# Editing a nanobody against gene 19 protein of phage D29

Our starting design is a nanobody that sits against a largely helical, acidic face of gene 19 protein from Mycobacterium phage D29. Nothing here is measured: every structure and every effect on binding is a prediction.

Target: MAYATADDVVTLWAKEPEPEVMALIERRLEQVERMIRRRIPDLDARVSSDIFRADLIDIEADAVLRLVRNPEGYLSETDGAYTYQLQADLSQGKLVILDEEWTTLGVNRLSRMSTLVPNIVMPT

Starting nanobody: QLQLVESGGGLVQAGGSMRLSCAASRNIDIPRAGWHRQAPGKQRELVAKITGSRTVYADSVKGRFTISRDNTKNTVYLQMNSLKVEDTAVYYCAAKFFGGLYKYWGQGTQVTVSS

In silico complex, binder last:
């Protein structure tokens, strides 16, 4: 069971989907959380933070909403940003968590070293 | 095209109260919204966020600030009580639509808390 629920997705979608779409939403939420758990093995410990838990639920719900709202991968809107790669991924039914969303969840891209290890050199 | 307009800022004495409003320029539901603030020389920080009926607050404002939403008016509110000088900042409302693909920010409203 994912931290985000189907109701979290429906609330963000602002419409009531058909029952078959609700079942799809539930399955995709489980898939999104498995993706997150692969990168955040201590997920359950981190959700003790209210802000982290809220961010997690929003990110899971958003990832599924992007997929179910745009099953053909069409993302063009007059008011928004659009990328060709995201559209291609969604058109293939691929769940995507955005890089900024991973950053919000605190997924490390490079090792962070404290001042107690002064000889660490970060690549450029 | 879609615009968020903040209002309600101004000067207030410490211990006072103030209510900020954020209205959408179109008649649409605002499913996810938040208030952020930026004091001079500091990074913008989340103050409060609302998604559906769920709310979350920064520790520095818990118990003093309340976020709420009125979808019949396409408006999000921030009720600020027991204001402190440290709350002085430009307050920005933000809203996300379509799974976070469309993010909108207001232009900000100044809140100044005098001692």
């Amino acid at each position: 069971m994912a931290y985000a629920t189907a109701d979290d997705v429906v609330t963000l979608w602002a419409k009531e989907p058909e029952p078959e779409v609700m079942a799809l939403i539930e399955r995709r939420l489980e898939q999104v959380e498995r993706m997150i758990r692969r990168r955040i093995p201590d997920l359950d410990a981190r959700v003790s933070s209210d802000i982290f838990r809220a961010d997690l639920i929003d990110i899971e719900a958003d990832a599924v909403l992007r997929l179910v709202r745009n099953p053909e991968g069409y993302l063009s809107e007059t008011d928004g940003a659009y990328t060709y790669q995201l559209q291609a991924d969604l058109s293939q039914g691929k769940l995507v968590i955005l890089d900024e969303e991973w950053t919000t969840l605190g997924v490390n891209r490079l090792s962070r070293m404290s001042t107690l290890v002064p000889n660490i050199v970060m690549p450029t | 095209q879609l615009q968020l307009v903040e209002s309600g800022g101004g000067l207030v004495q410490a211990g006072g109260s103030m209510r900020l409003s954020c209205a959408a320029s179109r008649n649409i539901d605002i499913p996810r919204a938040g208030w952020h603030r930026q004091a001079p020389g500091k990074q913008r920080e989340l103050v409060a966020k609302i998604t559906g009926s769920r709310t979350v607050y920064a520790d520095s404002v818990k118990g003093r600030f309340t976020i709420s939403r009125d979808n019949t008016k396409n408006t999000v509110y921030l009720q600020m009580n027991s204001l402190k000088v440290e709350d002085t900042a430009v307050y920005y409302c933000a809203a996300k639509f379509f799974g976070g693909l469309y993010k909108y920010w207001g232009q900000g409203t100044q809140v100044t808390v005098s001692s």

Numbering runs sequentially along each chain, not by an antibody scheme. The binder's Arg32 in CDR1, with Lys49 and Arg54 in CDR2, surrounds target Asp58 with salt bridges. Binder Val56 rests against target Asp50, Ile51 and Ala54, while CDR3 reaches target Arg66 and Glu100.

## Trial 1: F98E+G100K

Say we engineer F98E+G100K into CDR3. Gain, loss, or no real change in binding?

Prediction: No real change. Phe98 only grazes target Arg66 and Arg69, and Gly100 target Asp62. In a shifted pose, Glu98 meets target Ala14 and Lys100 pairs with target Glu72. However, CDR3 contacts with target Arg66 disappear, as does binder Arg54's bridge to Asp58. The trade apparently cancels out, and the parent sequence stays.

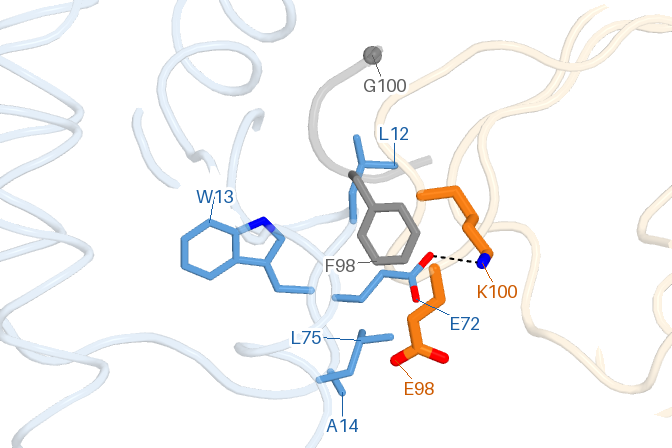
F98E+G100K near target Ala14 and Glu72, with the old binder overlaid on the new pose, old side chains gray, new ones orange and target residues blue. Only one of the repeated predictions is pictured each time, with dashes for its possible hydrogen bonds; some don't hold up in repeat predictions, and the text doesn't count them.

## Trial 2: R32Y+S53D

Would the R32Y+S53D variant bind more weakly than the parent sequence, or more strongly?

Prediction: Slightly more strongly, most likely. Arg32 bridges target Asp58 and Asp62, whereas Tyr32 merely brushes Asp58. Binder position 53 makes no lasting contact either way. The contacts do not explain the gain, but both edits carry forward.

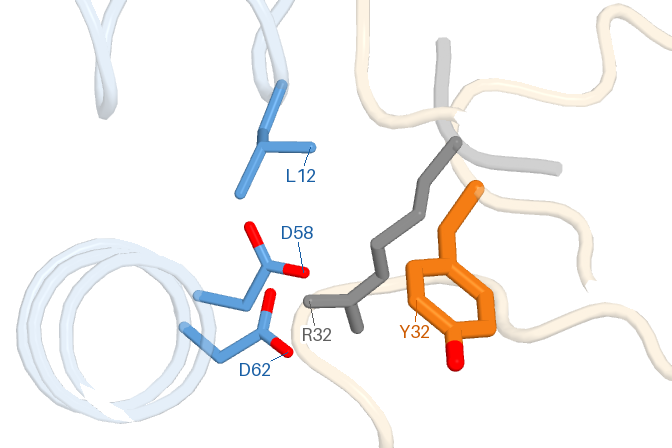
R32Y beside target Leu12, Asp58 and Asp62.

## Trial 3: D29E+Y32R+V56D

Is binding worse or better with D29E+Y32R+V56D?

Prediction: Worse. Arg32 recovers its salt bridges, and position 29 remains out of contact. Asp56 pairs with target Arg53 but gives up valine's packing against target Asp50 and Ile51. The pose moves, and binder Thr51 loses its hydrogen bond to target Asp58. A carboxylate may suit valine's partly nonpolar site poorly, though no edit is isolated. None is kept.

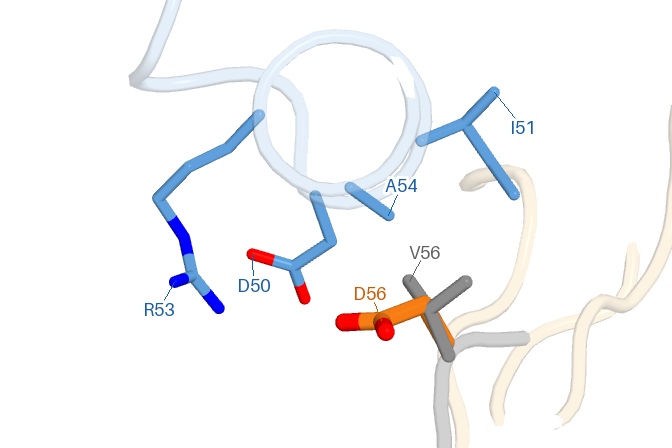
V56D among target Asp50, Ile51, Arg53 and Ala54.

## Trial 4: I28V+D29H+T51S

Is I28V+D29H+T51S likely to harm binding?

Prediction: No, it is likely beneficial. His29 reaches target Ala14, where aspartate had no stable partner. Ser51, a methyl group smaller than threonine, lets go of target Leu12 but keeps the hydrogen bond to Asp58. Position 28 stays off the interface. As the pose adjusts, binder Tyr32 settles against Asp58 and bonds to its backbone. All three edits carry forward, with the credit undivided.

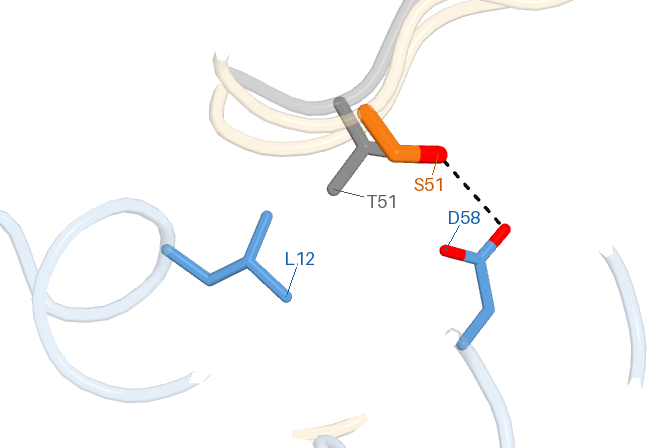
T51S beside target Leu12 and Asp58.

## Trial 5: G99K

Say we put G99K into CDR3. Does binding gain, lose, or hold steady?

Prediction: A large loss. The backbone of Gly99 hydrogen-bonds to target Arg66; with lysine, the binder has no reliable placement. The loop may need glycine's small size or backbone freedom, and a positive charge near Arg66 could add repulsion. Glycine stays.

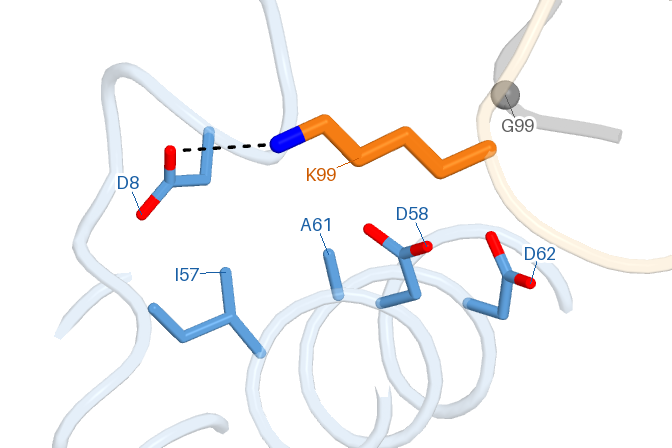
G99K near target Asp8, Asp58 and Asp62, with the old binder overlaid on the new pose.

## Trial 6: K49L

Would K49L make binding weaker than the parent sequence's, or stronger?

Prediction: Far weaker, most likely. Lys49 forms salt bridges with target Asp55 and Asp58. Leucine offers those acids no countercharge, which plausibly explains why no dependable complex emerges. We keep lysine.

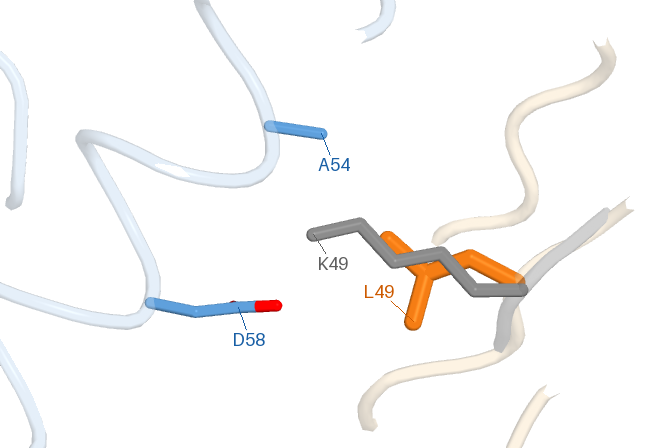
K49L near target Ala54 and Asp58, with the old binder overlaid on the new pose.

## Trial 7: A33M+K103Y

Is binding to the target worse or better with A33M+K103Y?

Prediction: Better. Lys103's salt bridge to target Glu100 goes, and neither new side chain holds a contact. The benefit may be indirect: the binder resettles, His29 hydrogen-bonds to the backbone of target Leu12, and Phe98 moves from target Arg69 onto nonpolar Val9 and Leu12. Binder Gly99 and Leu101 release target Arg66. Both edits are kept.

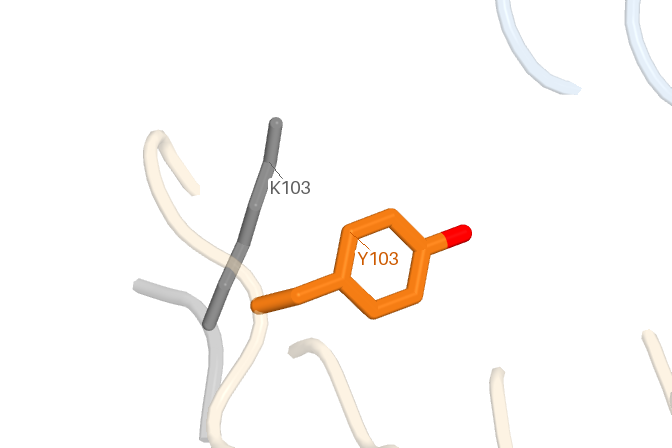
K103Y, with the old binder overlaid on the new pose and no target residue close enough to draw.

## Trial 8: P31M+K96H

Is P31M+K96H likely to be harmful?

Prediction: Yes, likely very harmful. Pro31 in CDR1 leans on target Leu12, a contact Met31 does not maintain. In CDR3, Lys96's salt bridge to target Asp62 becomes a hydrogen bond from mostly neutral histidine. The binder shifts, losing the links from its Ser51 and Arg54 to target Asp58. Either edit could be responsible, and neither is kept.

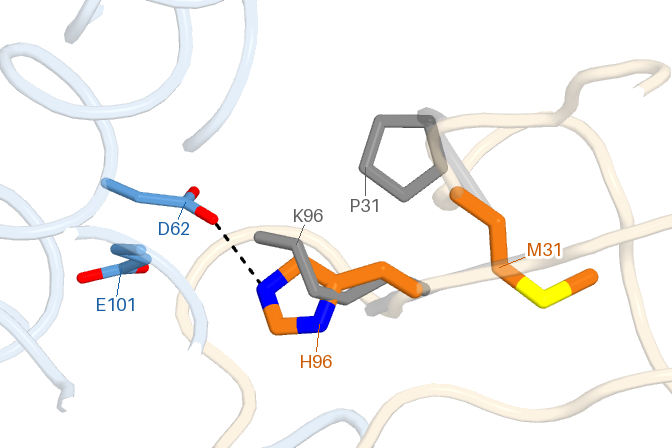
P31M+K96H with target Asp62 and Glu101, the old binder overlaid on the new pose.

## Trial 9: L101P

Suppose we introduce L101P. Gain, loss, or no real change?

Prediction: A slight gain. Leu101 touches target Leu86 and Leu98; proline retains only the latter. Binder Gly99 regains its bond to target Arg66, and binder Phe98 returns to Arg69, leaving Val9, Leu12 and Ala61. Proline's ring restricts the backbone and may favor this CDR3 shape. It joins the parent sequence.

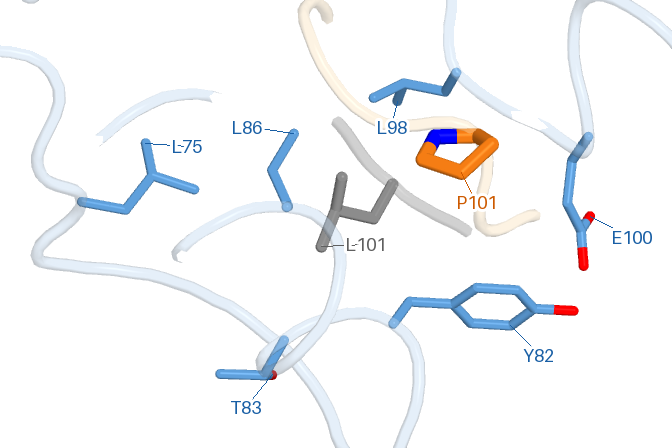
L101P with target Leu86, Leu98 and their neighbors.

## Trial 10: S51V+Y57M

Would the S51V+Y57M variant bind more weakly or more strongly?

Prediction: Much more weakly, most likely. In CDR2, Ser51 hydrogen-bonds to target Asp58 and Tyr57 skims target Ile51. The variant cannot be placed with confidence. Valine lacks the hydroxyl that serine and threonine both offer Asp58, a plausible cause, although Met57 may contribute. Both edits are dropped.

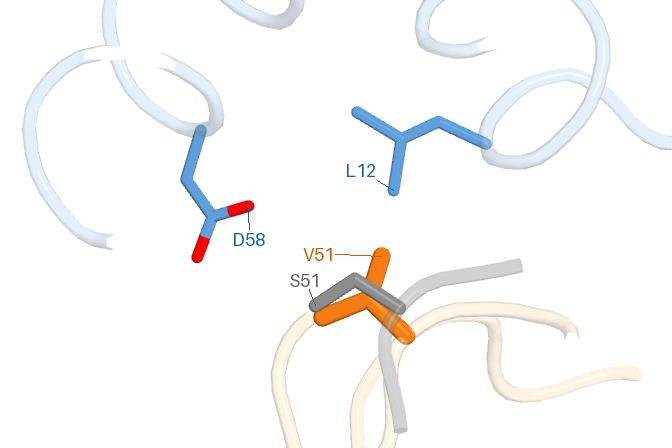
S51V beside target Leu12 and Asp58.

## Trial 11: Y32K+P101K

Is binding worse or better with Y32K+P101K?

Prediction: Far worse. By now Tyr32 lies across target Leu12, Asp58 and Asp62, hydrogen-bonding to the last, while Pro101 rests on target Leu98. With the lysines, no convincing arrangement appears. Flexible, charged chains may be poor substitutes for these rings, even on an acidic target. The parent sequence stands.

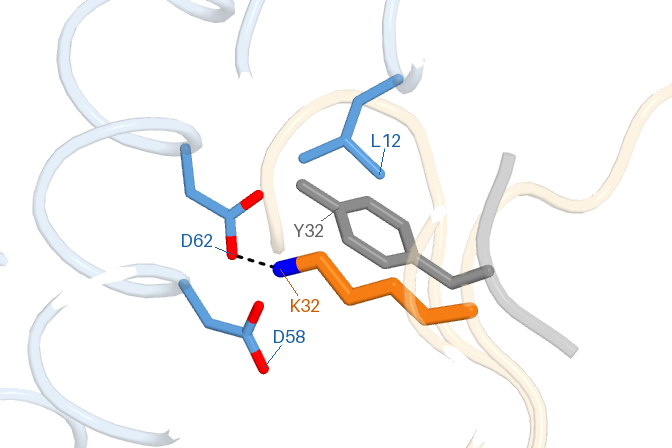
Y32K beside target Leu12, Asp58 and Asp62.

## Trial 12: I30L

Is I30L likely to hurt binding?

Prediction: No, it likely helps. Neither isomer holds a target contact at this CDR1 position, so the contacts offer no explanation. Moving the side chain's branch point might help the loop position its neighbors, His29 and Pro31. Leucine carries forward.

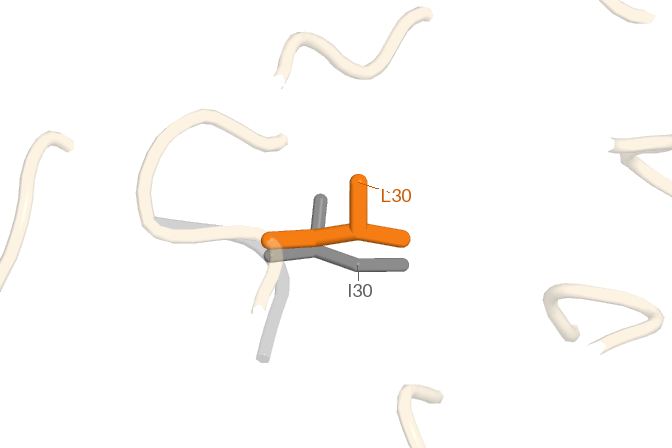
I30L, with no target residue close enough to draw.

## Trial 13: H29Y+G99I+Y102K

Say we build in H29Y+G99I+Y102K. Gain, loss, or no real change?

Prediction: A large loss. Tyr29 still bonds to target Leu12's backbone and adds Thr11. Ile99 exchanges glycine's backbone bonds to target Asp62 and Arg66 for packing against Leu75, Glu77 and Tyr84, and position 102 loses its glancing contact with target Glu100. The pose changes, lifting binder Pro31 off Leu12. Trouble with bulk at 99 would fit trial 5, but is not isolated here. Nothing is kept.

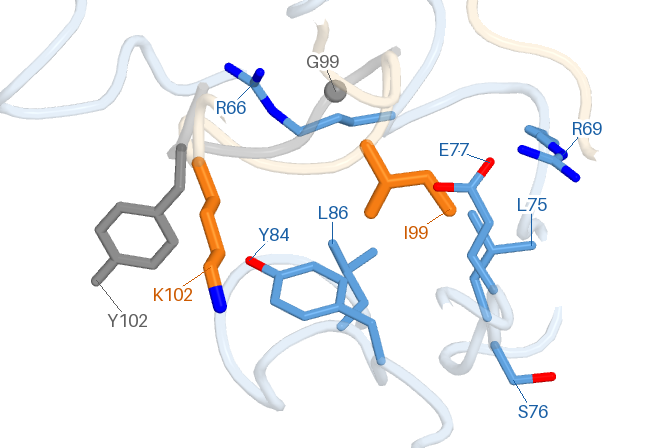
G99I+Y102K near target Arg66, Leu75, Glu77 and Tyr84, with the old binder overlaid on the new pose.

## Trial 14: H29I

Would H29I weaken or strengthen binding relative to the parent sequence?

Prediction: Most likely weaken it greatly. Isoleucine's side chain cannot reproduce histidine's hydrogen bond to the backbone of target Leu12. CDR1 moves toward target Ser76 and Glu77, and binder Pro31 and Tyr32 lose contacts too. This suggests that His29 helps hold the loop in register, and it stays.

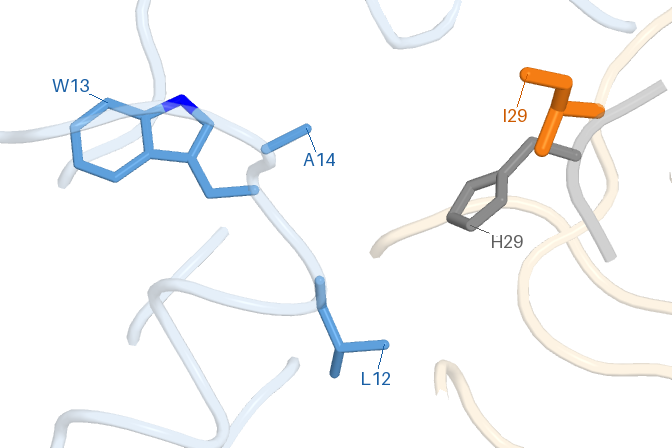
H29I beside target Leu12, Trp13 and Ala14.

## Trial 15: H29L+F98I+P101V

Is binding worse or better with H29L+F98I+P101V?

Prediction: Much worse. Leu29 forfeits the bond to target Leu12. Ile98 keeps phenylalanine's partners, target Trp13, Leu65 and Arg69, while Val101 leaves target Leu98 for Leu75, Glu77 and Tyr82. Binder Gly99 loses its bond to target Arg66. The change at 29 echoes trial 14, though the CDR3 edits may share the blame. All are discarded.

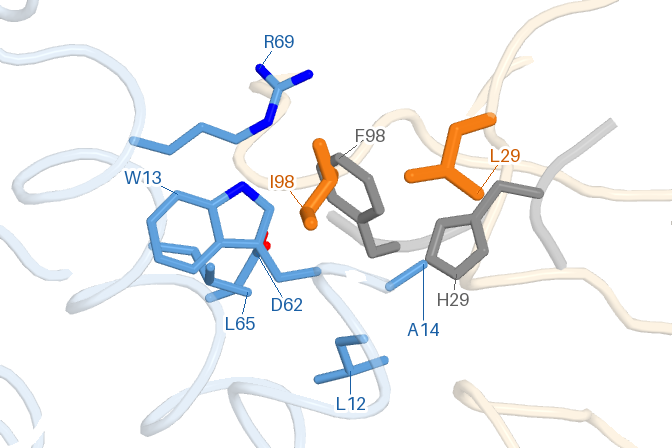
H29L+F98I with target Leu12, Trp13, Leu65 and Arg69.

## Trial 16: H29D+Y32R+V56Y

Is H29D+Y32R+V56Y likely to harm binding?

Prediction: Yes, likely severely. The edits remove His29 and Tyr32, which hydrogen-bond to target Leu12, Asp58 and Asp62, and put a large ring where Val56 meets target Asp50, Ile51 and Ala54. No trustworthy pose results. The starting design accommodates Asp29 and Arg32, so crowding at 56 or the altered loop context may matter. The parent sequence stays.

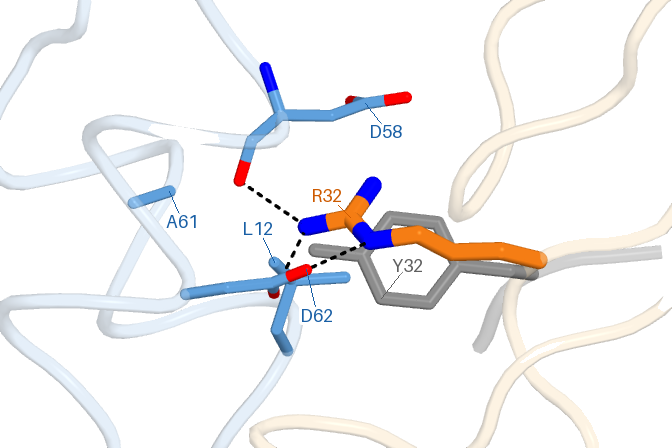
Y32R beside target Leu12, Asp58, Ala61 and Asp62.

## What this target wants from a binder

The best design is that of trial 12. It carries I28V+D29H+I30L+R32Y+A33M+T51S+S53D+L101P+K103Y and is predicted to bind far better than the start, through a confidently modelled interface.

Final nanobody: QLQLVESGGGLVQAGGSMRLSCAASRNVHLPYMGWHRQAPGKQRELVAKISGDRTVYADSVKGRFTISRDNTKNTVYLQMNSLKVEDTAVYYCAAKFFGGPYYYWGQGTQVTVSS

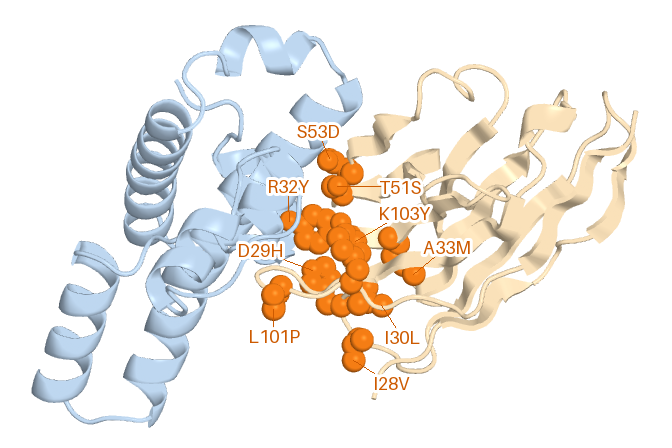
The final complex, with the target pale blue, the binder pale orange and side chains that differ from the start as orange spheres.

The predictions favor positive charges placed directly against the target's acids: binder Lys49 at Asp55 and Asp58, Arg54 at Asp8 and Asp58, Lys96 at Asp62, and framework Lys62 at Asp50. Of these, only Lys49 is tested alone.

They also favor hydrogen-bonding side chains on the binder: histidine at 29 for target Leu12's backbone, tyrosine at 32 and a small hydroxyl at 51 around target Asp58. Compact binder residues Pro31, Val56 and Pro101 supply packing alongside Phe98, Gly99 offers its backbone, and Leu30 appears to help indirectly.

The predictions disfavor aliphatic replacements for His29 or Lys49 and bulk at 99. Less certainly, since those edits come in groups, they disfavor charge or bulk at 56 and losing the hydroxyl at 51. Extra salt bridges alone do not ensure better predicted binding, especially when established contacts are lost in exchange.